The target is a YlxR domain-containing protein: MTETADARPEKLRERTCIGCRKRDSPSDLLRMTVSGGRVLPDPAHRAPGRGAHLHPVTECLDLAERRKAFPRAFKVPGPLDLTLVRAQVEQ

The starting binder is a nanobody, numbered sequentially along its chain: QLQLVESGGGLVQAGGSMRLSCAASGSVRYPPFGWHRQAPGKQRELVAAIRDERTKYDDSVKGRFTISRDNTKNTVYLQMNSLKVEDTAVYYCARMRSLRSGEAYYWGQGTQVTVSS

Computed backbone of the complex, before any changes:
Amino acid sequence: MTETADARPEKLRERTCIGCRKRDSPSDLLRMTVSGGRVLPDPAHRAPGRGAHLHPVTECLDLAERRKAFPRAFKVPGPLDLTLVRAQVEQ
Amino acid sequence: QLQLVESGGGLVQAGGSMRLSCAASGSVRYPPFGWHRQAPGKQRELVAAIRDERTKYDDSVKGRFTISRDNTKNTVYLQMNSLKVEDTAVYYCARMRSLRSGEAYYWGQGTQVTVSS
């Protein structure tokens, strides 16, 4: 087993993709936050304590949207504007 | 709907080199992609993967194979050097869910690579 991105305690902590509900390394997920009814991609992992995470593929984004996972994950009323996250995943 | 088309396979002598190409109908910049191979009688295995600036290789190909991409052509490449007979396989391009899991969910049709002694 090679020592890759998960060799350190912080990198060993898994996060759950809100689309497919599978756990993965934070380095393989897109972190996202919410501001003003809009979900913001956070590829640089800027600072507030928690966010939501998503595999950066349209399949997982579509699953999360169909399952209404964004309002649930952020504990805010929905629906939320996903335009910026979709653009990031489709880039 | 994503489409993946592999090319570049064929017959090569041991010690030789070959480059495989995978043309995608969508961006290859951010989503993870990988090359998998299936040798006769064996299960399909991940050989190399790329996402953004991160790469991952199976131990059997490290130092010999290089995965890369051209974002302007939406194409992922596998440069294979110092080929061995045991590298003989059908090589598949795949869109993956993550580098860590290695789980693929879209596959190309594959291209045969045959390495002769």

All structures here are computed, and every binding outcome is inferred from them rather than measured.

## Round 1: S98T and R100S

In the binder's CDR3 loop, Ser98 hydrogen-bonds to target Asp24 and rests against Asp28, while Arg100 touches target Ser25 and bonds to Asp28 through its own backbone. Do S98T and R100S make this nanobody a weaker binder?

Yes, it is predicted to be weaker, so the starting design remains the parent. The variant cannot be placed reliably on the target, which leaves no contacts to explain the loss.

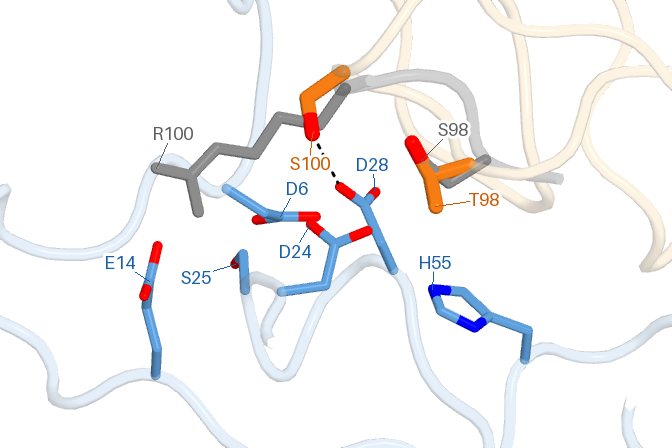
S98T and R100S near target Asp24, Ser25 and Asp28, with old side chains in gray, new ones in orange and target residues in blue. Dashes in these pictures mark polar contacts in a single prediction; the discussion ignores those that don't recur across predictions.

## Round 2: S27Q and Y105F

The binder's Ser27, in CDR1, touches target Gln91, and its Tyr105, in CDR3, lies against target Val57 and Glu59. After S27Q and Y105F, how well does it bind?

Better than before, the prediction suggests, and this becomes the parent. Gln27 hydrogen-bonds to the backbone of target Gln88 and Val89 and touches Glu90 and Gln91, while Phe105 keeps the Glu59 contact. Glutamine's longer reach may help, though the two changes cannot be separated.

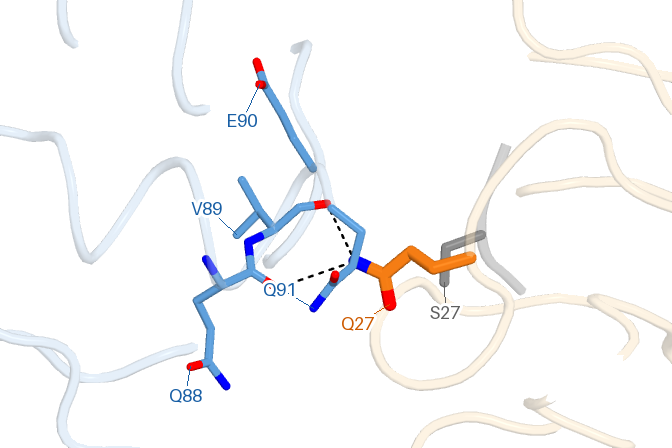
S27Q beside target Gln88, Val89, Glu90 and Gln91.

## Round 3: R100K and F105I

In this parent, Arg100 forms salt bridges with target Glu14 and Asp24, and Phe105 leans on target Glu59. Does the variant with R100K and F105I lose affinity?

Yes, predicted affinity falls, and neither change is kept. No dependable bound arrangement emerges. Lysine may bridge two acids less well than arginine's broad tip does, but the isoleucine could equally be responsible.

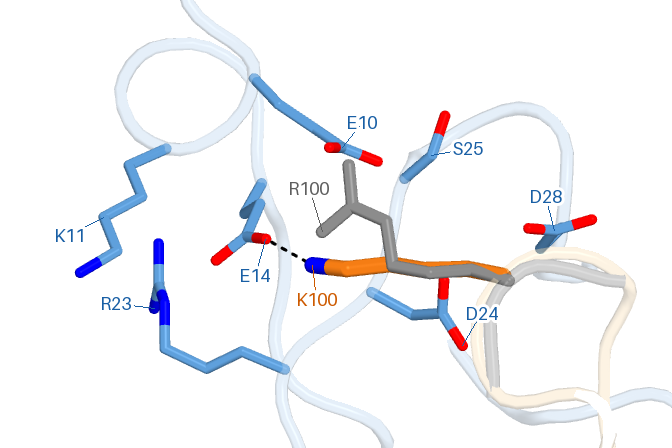
R100K with target residues including Glu14, Asp24 and Asp28.

## Round 4: L99I and F105L

Binder Leu99, in CDR3, only grazes target Asp28, and Phe105 sits against target Glu59. Do L99I and F105L hurt or help binding?

They are predicted to help, and both carry forward. The new side chains touch the same partners as the old ones. Nearby, binder Tyr106 gains a hydrogen bond to target Glu59, while Arg100 loses its salt bridge to target Asp24. The loop may settle differently, but neither change can claim the credit alone.

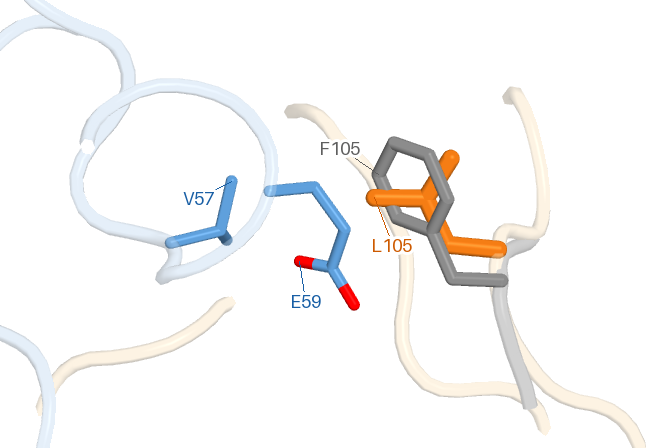
F105L next to target Val57 and Glu59.

## Round 5: Y30R

Tyr30, in CDR1, makes glancing contact with target Pro56 and Gln88. Does Y30R give stronger binding than the parent's?

No, computed binding roughly matches, and the parent stays. Arg30 settles against target Gln91 as binder Gln27 loses its contact there, so the change may simply trade one contact for another.

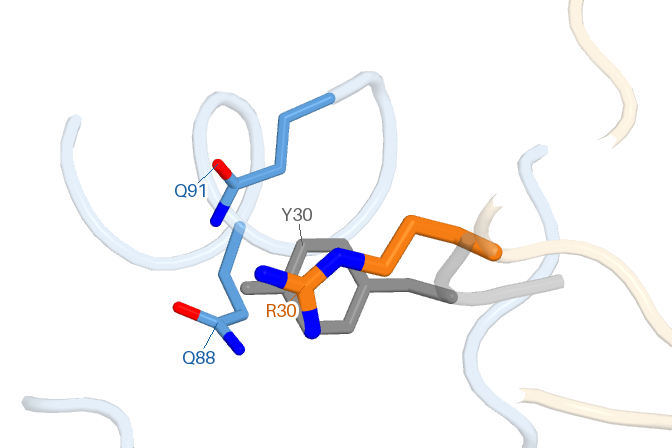
Y30R near target Gln88 and Gln91.

## Round 6: R95E and I99L

Arg95, at the base of CDR3, touches target Val57 and forms a salt bridge with Glu59. Binder Ile99 brushes target Asp28. Do R95E and I99L weaken the binder?

Yes, the model favors the parent, which is retained. Glu95 still touches Val57 and Leu99 still brushes Asp28, but the salt bridge is gone, as is binder Tyr106's hydrogen bond to Glu59. Placing an acid near an acid is a plausible cost, although it is not tested alone.

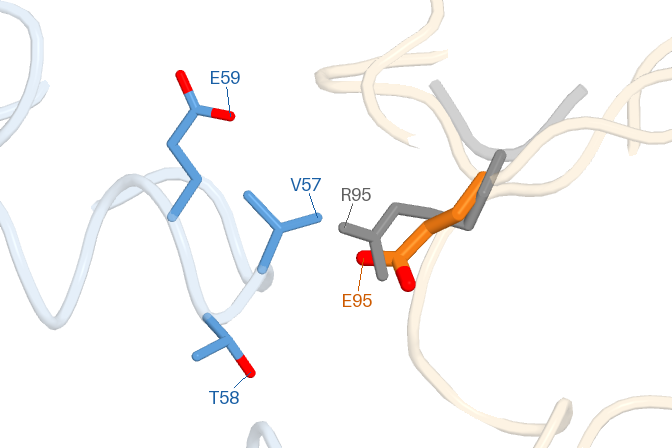
R95E beside target Val57, Thr58 and Glu59.

## Round 7: E103Y

Glu103, in CDR3, forms a salt bridge with target Lys22. How well does the nanobody bind after E103Y?

Probably less well, according to the prediction, so Glu103 stays. Tyr103 finds no lasting partner on the target. A neutral ring cannot replace the charge pairing, which suggests that this spot calls for an acid.

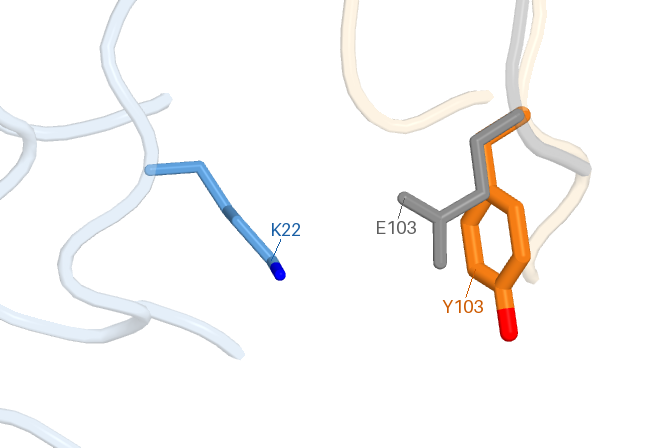
E103Y with target Lys22.

## Round 8: Y106R

Tyr106, at the end of CDR3, hydrogen-bonds to target Glu59. Does the Y106R variant lose affinity?

No, it gains a great deal of predicted affinity and becomes the parent. Arg106 forms a salt bridge with Glu59, joining binder Arg95 at the same acid. This change comes alone, so the gain belongs to it, most likely because a charged pair replaces a neutral hydrogen bond.

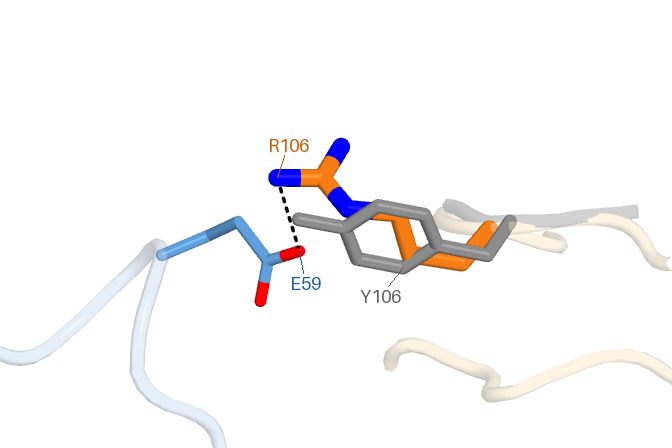
Y106R with target Glu59.

## Round 9: I99F and L105I

In the new parent, the backbone of Ile99 hydrogen-bonds to target Asp28, and Leu105 lies against target Val57 and Glu59. Do I99F and L105I help or hurt?

They hurt modelled binding badly, and both are dropped. Phe99 only skims Asp28, and binder Ser98 and Arg100 lose contact with target Asp28 and Glu14, respectively. Ile105 keeps both of leucine's partners. The bulky ring may displace the loop, though a cost from isoleucine's different branching is also possible.

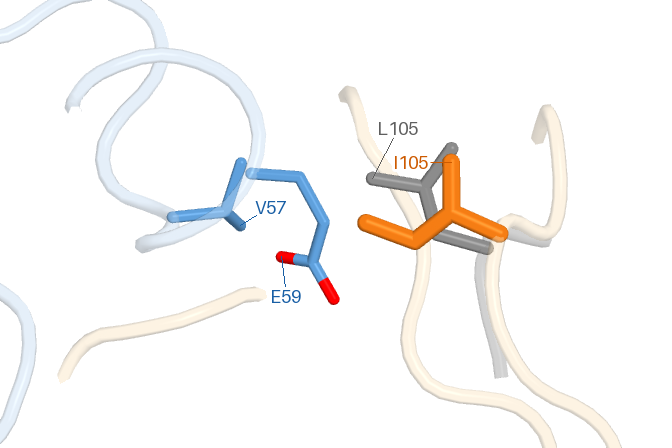
L105I beside target Val57 and Glu59.

## Round 10: D58F

Binder Asp58, in the CDR2 region, has no persistent contact with the target. Does D58F bring stronger binding than the parent's?

No, expected binding is about the same, and the change is not kept. Phe58 finds no steady partner either, which probably explains why such different chemistry matters so little.

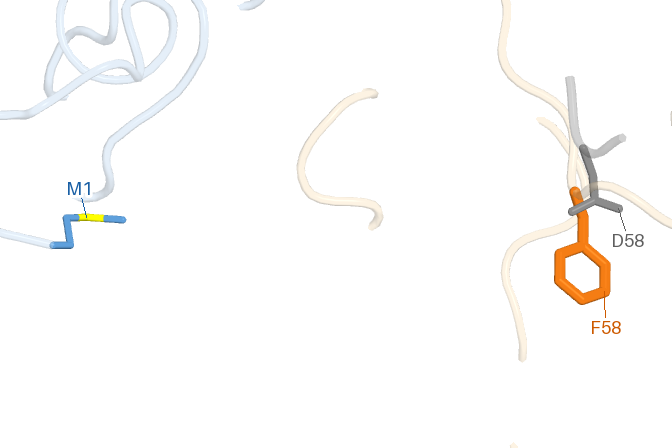
D58F, with target Met1 also drawn.

## Round 11: S98G

Binder Ser98 hydrogen-bonds to target Asp24 and rests against Asp28. Does S98G make a weaker binder?

Yes, weaker in the prediction, so serine remains. Gly98 loses the Asp24 bond and scarcely reaches Asp28. Serine's small hydroxyl seems well suited to these acids, and glycine may also make the loop too flexible.

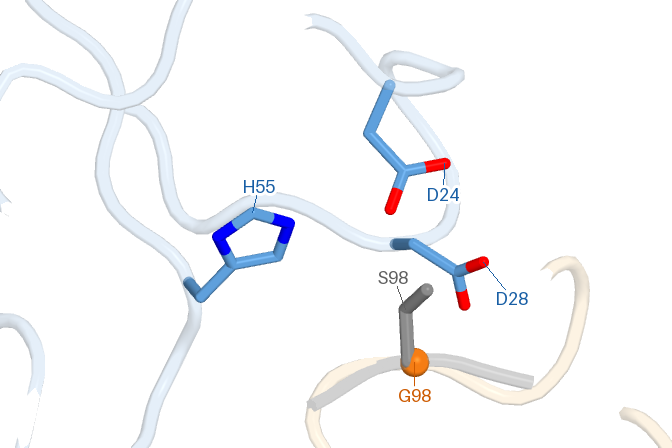
S98G near target Asp24, Asp28 and His55.

## Round 12: R54N and E103D

Arg54, in CDR2, hydrogen-bonds to the backbone of the target's Ser27 and forms a salt bridge with its Asp28. Binder Glu103 pairs with target Lys22. After R54N and E103D, how well does the design bind?

It is expected to bind far less well, and the parent stands. Asp103 preserves the Lys22 salt bridge, but Asn54 retains only a faint touch on target Ser27. Binder Ile99 and Arg100 lose contacts too. Losing arginine's reach and charge looks like the larger cost, though the pair leaves that unproven.

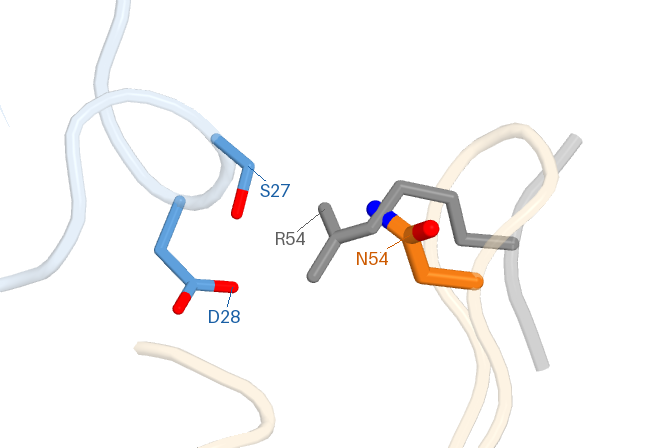
R54N beside target Ser27 and Asp28.

## Round 13: Y57F and R106Y

Tyr57, in the CDR2 region, has no steady target partner, while Arg106 forms its salt bridge with target Glu59. Does the variant with Y57F and R106Y lose affinity?

Yes, computed affinity drops sharply, and the variant is set aside. Phe57 stays unengaged, and Tyr106 returns to hydrogen-bonding with Glu59. This mirrors round 8, pointing to the lost salt bridge as the cause.

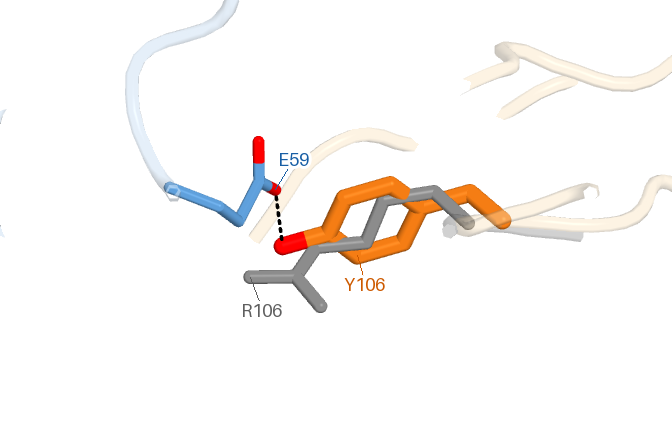
R106Y with target Glu59.

## Round 14: Y57K

Binder Tyr57, still without a lasting target contact, now changes alone. Does Y57K hurt or help?

Neither, as far as the prediction shows, so the parent is unchanged. Lys57 also makes no stable contact. Binder Ile99 loses its backbone bond to target Asp28 at no apparent cost. This tolerance at position 57 supports blaming position 106 in the previous round.

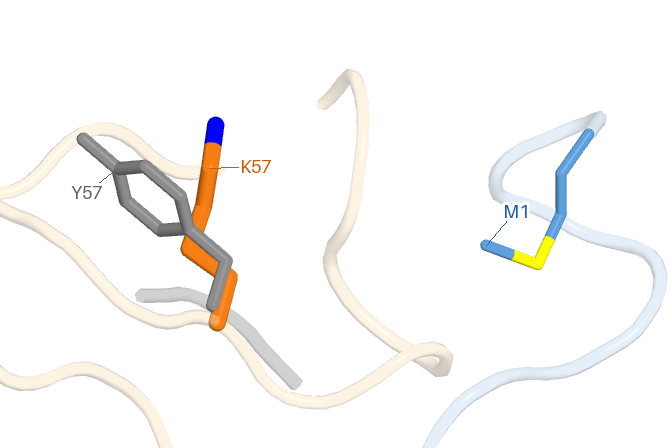
Y57K, with target Met1 also drawn.

## Round 15: R95G and L105K

Binder Arg95 and Leu105 both touch target Val57. The arginine also forms a salt bridge with target Glu59, and the leucine rests against that acid. Do R95G and L105K strengthen binding beyond the parent's?

No, predicted binding weakens greatly, and neither is retained. Gly95 loses hold of the target, while binder Lys105 and Arg97 gain salt bridges to Glu59. Charge alone therefore seems insufficient here, and the way arginine and leucine fit against Val57 may matter too.

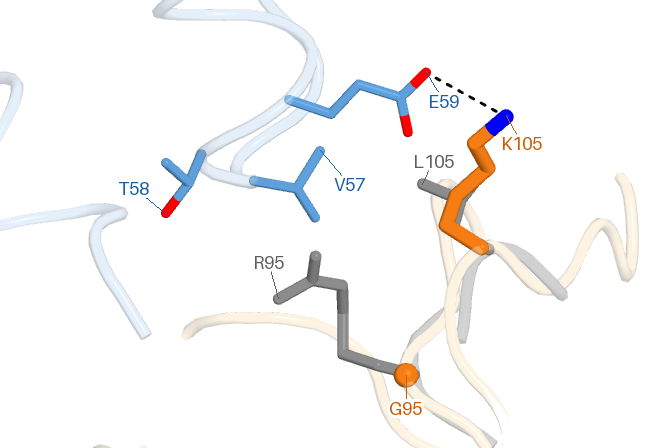
R95G and L105K near target Val57, Thr58 and Glu59.

## Round 16: S98F and L105V

Binder Ser98 engages target Asp24 and Asp28, and Leu105 lies against target Val57 and Glu59. Do S98F and L105V make the nanobody a weaker binder?

Yes, it is modelled as much weaker, and the parent stays. Its position on the target is too uncertain for contacts to be read. A large nonpolar ring would plausibly suit serine's acidic surroundings poorly, but the shorter valine may contribute.

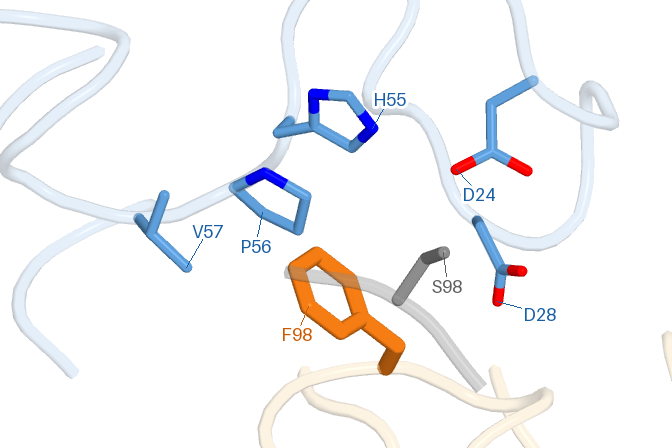
S98F with target residues including Asp24, Asp28 and His55.

## Round 17: Q27K

Binder Gln27 hydrogen-bonds to the backbone of target Gln88 and Val89 and touches Glu90 and Gln91. After Q27K, how well does the design bind?

Probably better, the model indicates, and this becomes the parent. Lys27 gives up those hydrogen bonds but stays against Glu90 and Gln91. Binder Arg29 and Tyr30 now make backbone-to-backbone hydrogen bonds with target Gln91, and Arg29 bonds to it in another way as well. The benefit may be indirect, with CDR1 aligning better along the target's tail.

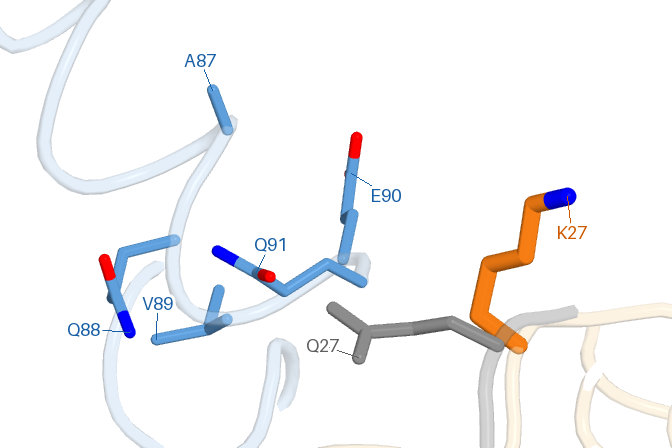
Q27K beside the target stretch from Ala87 to Gln91.

## Round 18: P31K

Pro31, in CDR1, lightly brushes target Pro56, Val57, Val89 and Gln91. Does the P31K variant lose affinity?

Yes, the predicted loss is large, so proline stays. Lys31 hydrogen-bonds to the backbone of target Val89 and Gln91, but binder Arg29 loses its bonds to Gln91, and Lys27 leaves target Glu90. Proline's rigidity probably holds the loop in a shape that serves its neighbors.

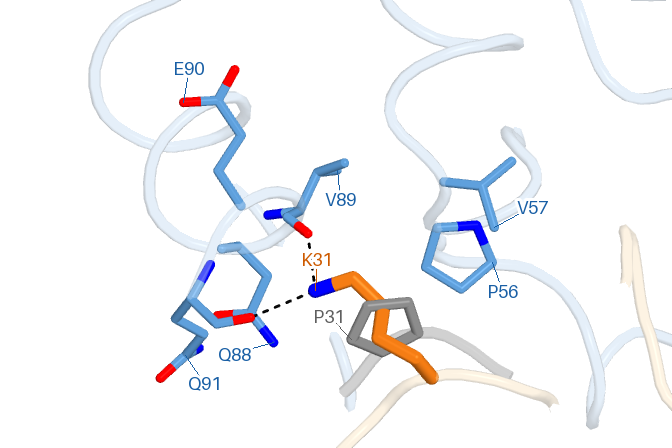
P31K with target residues including Pro56, Val57, Val89 and Gln91.

## What this target wants

The best design is the round 17 variant, which carries S27K, L99I, Y105L and Y106R relative to the start. It is predicted to bind far better than the starting design, with a confidently modelled interface.

Its sequence is: QLQLVESGGGLVQAGGSMRLSCAASGKVRYPPFGWHRQAPGKQRELVAAIRDERTKYDDSVKGRFTISRDNTKNTVYLQMNSLKVEDTAVYYCARMRSIRSGEALRWGQGTQVTVSS

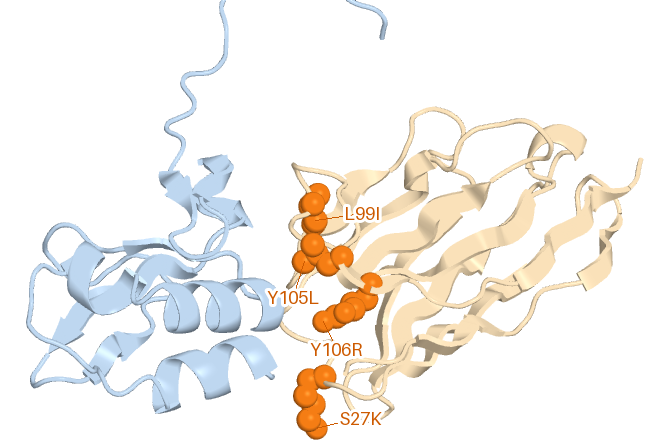
The whole final complex, with the target in pale blue, the binder in pale orange and side chains that differ from the start as orange spheres.

The predictions favor complementary charges in the right places. The clearest cases, each tested alone, are arginine at binder position 106 facing target Glu59 and glutamate at 103 facing target Lys22. Serine at 98 supplies a small hydrogen-bond donor for target Asp24. With less certainty, because those changes come in pairs, the predictions also favor binder Arg54 at target Ser27 and Asp28, Arg95 at target Val57 and Glu59, and Arg100 at target Glu14 and Asp24.

Isoleucine at binder position 99 and leucine at 105 are favored as a pair. In CDR1, Lys27 and Pro31 appear to let the loop's backbone bond to target Gln91. Binder positions 57 and 58 seem tolerant and offer little to gain.

The predictions argue against removing or reversing the paired charges, stripping the hydroxyl from position 98, or replacing Pro31 to gain a local hydrogen bond. Bulky rings at 98 or 99, and isoleucine, valine or lysine at 105, also deserve caution: each appears only in designs with weaker predicted binding, though always alongside another change.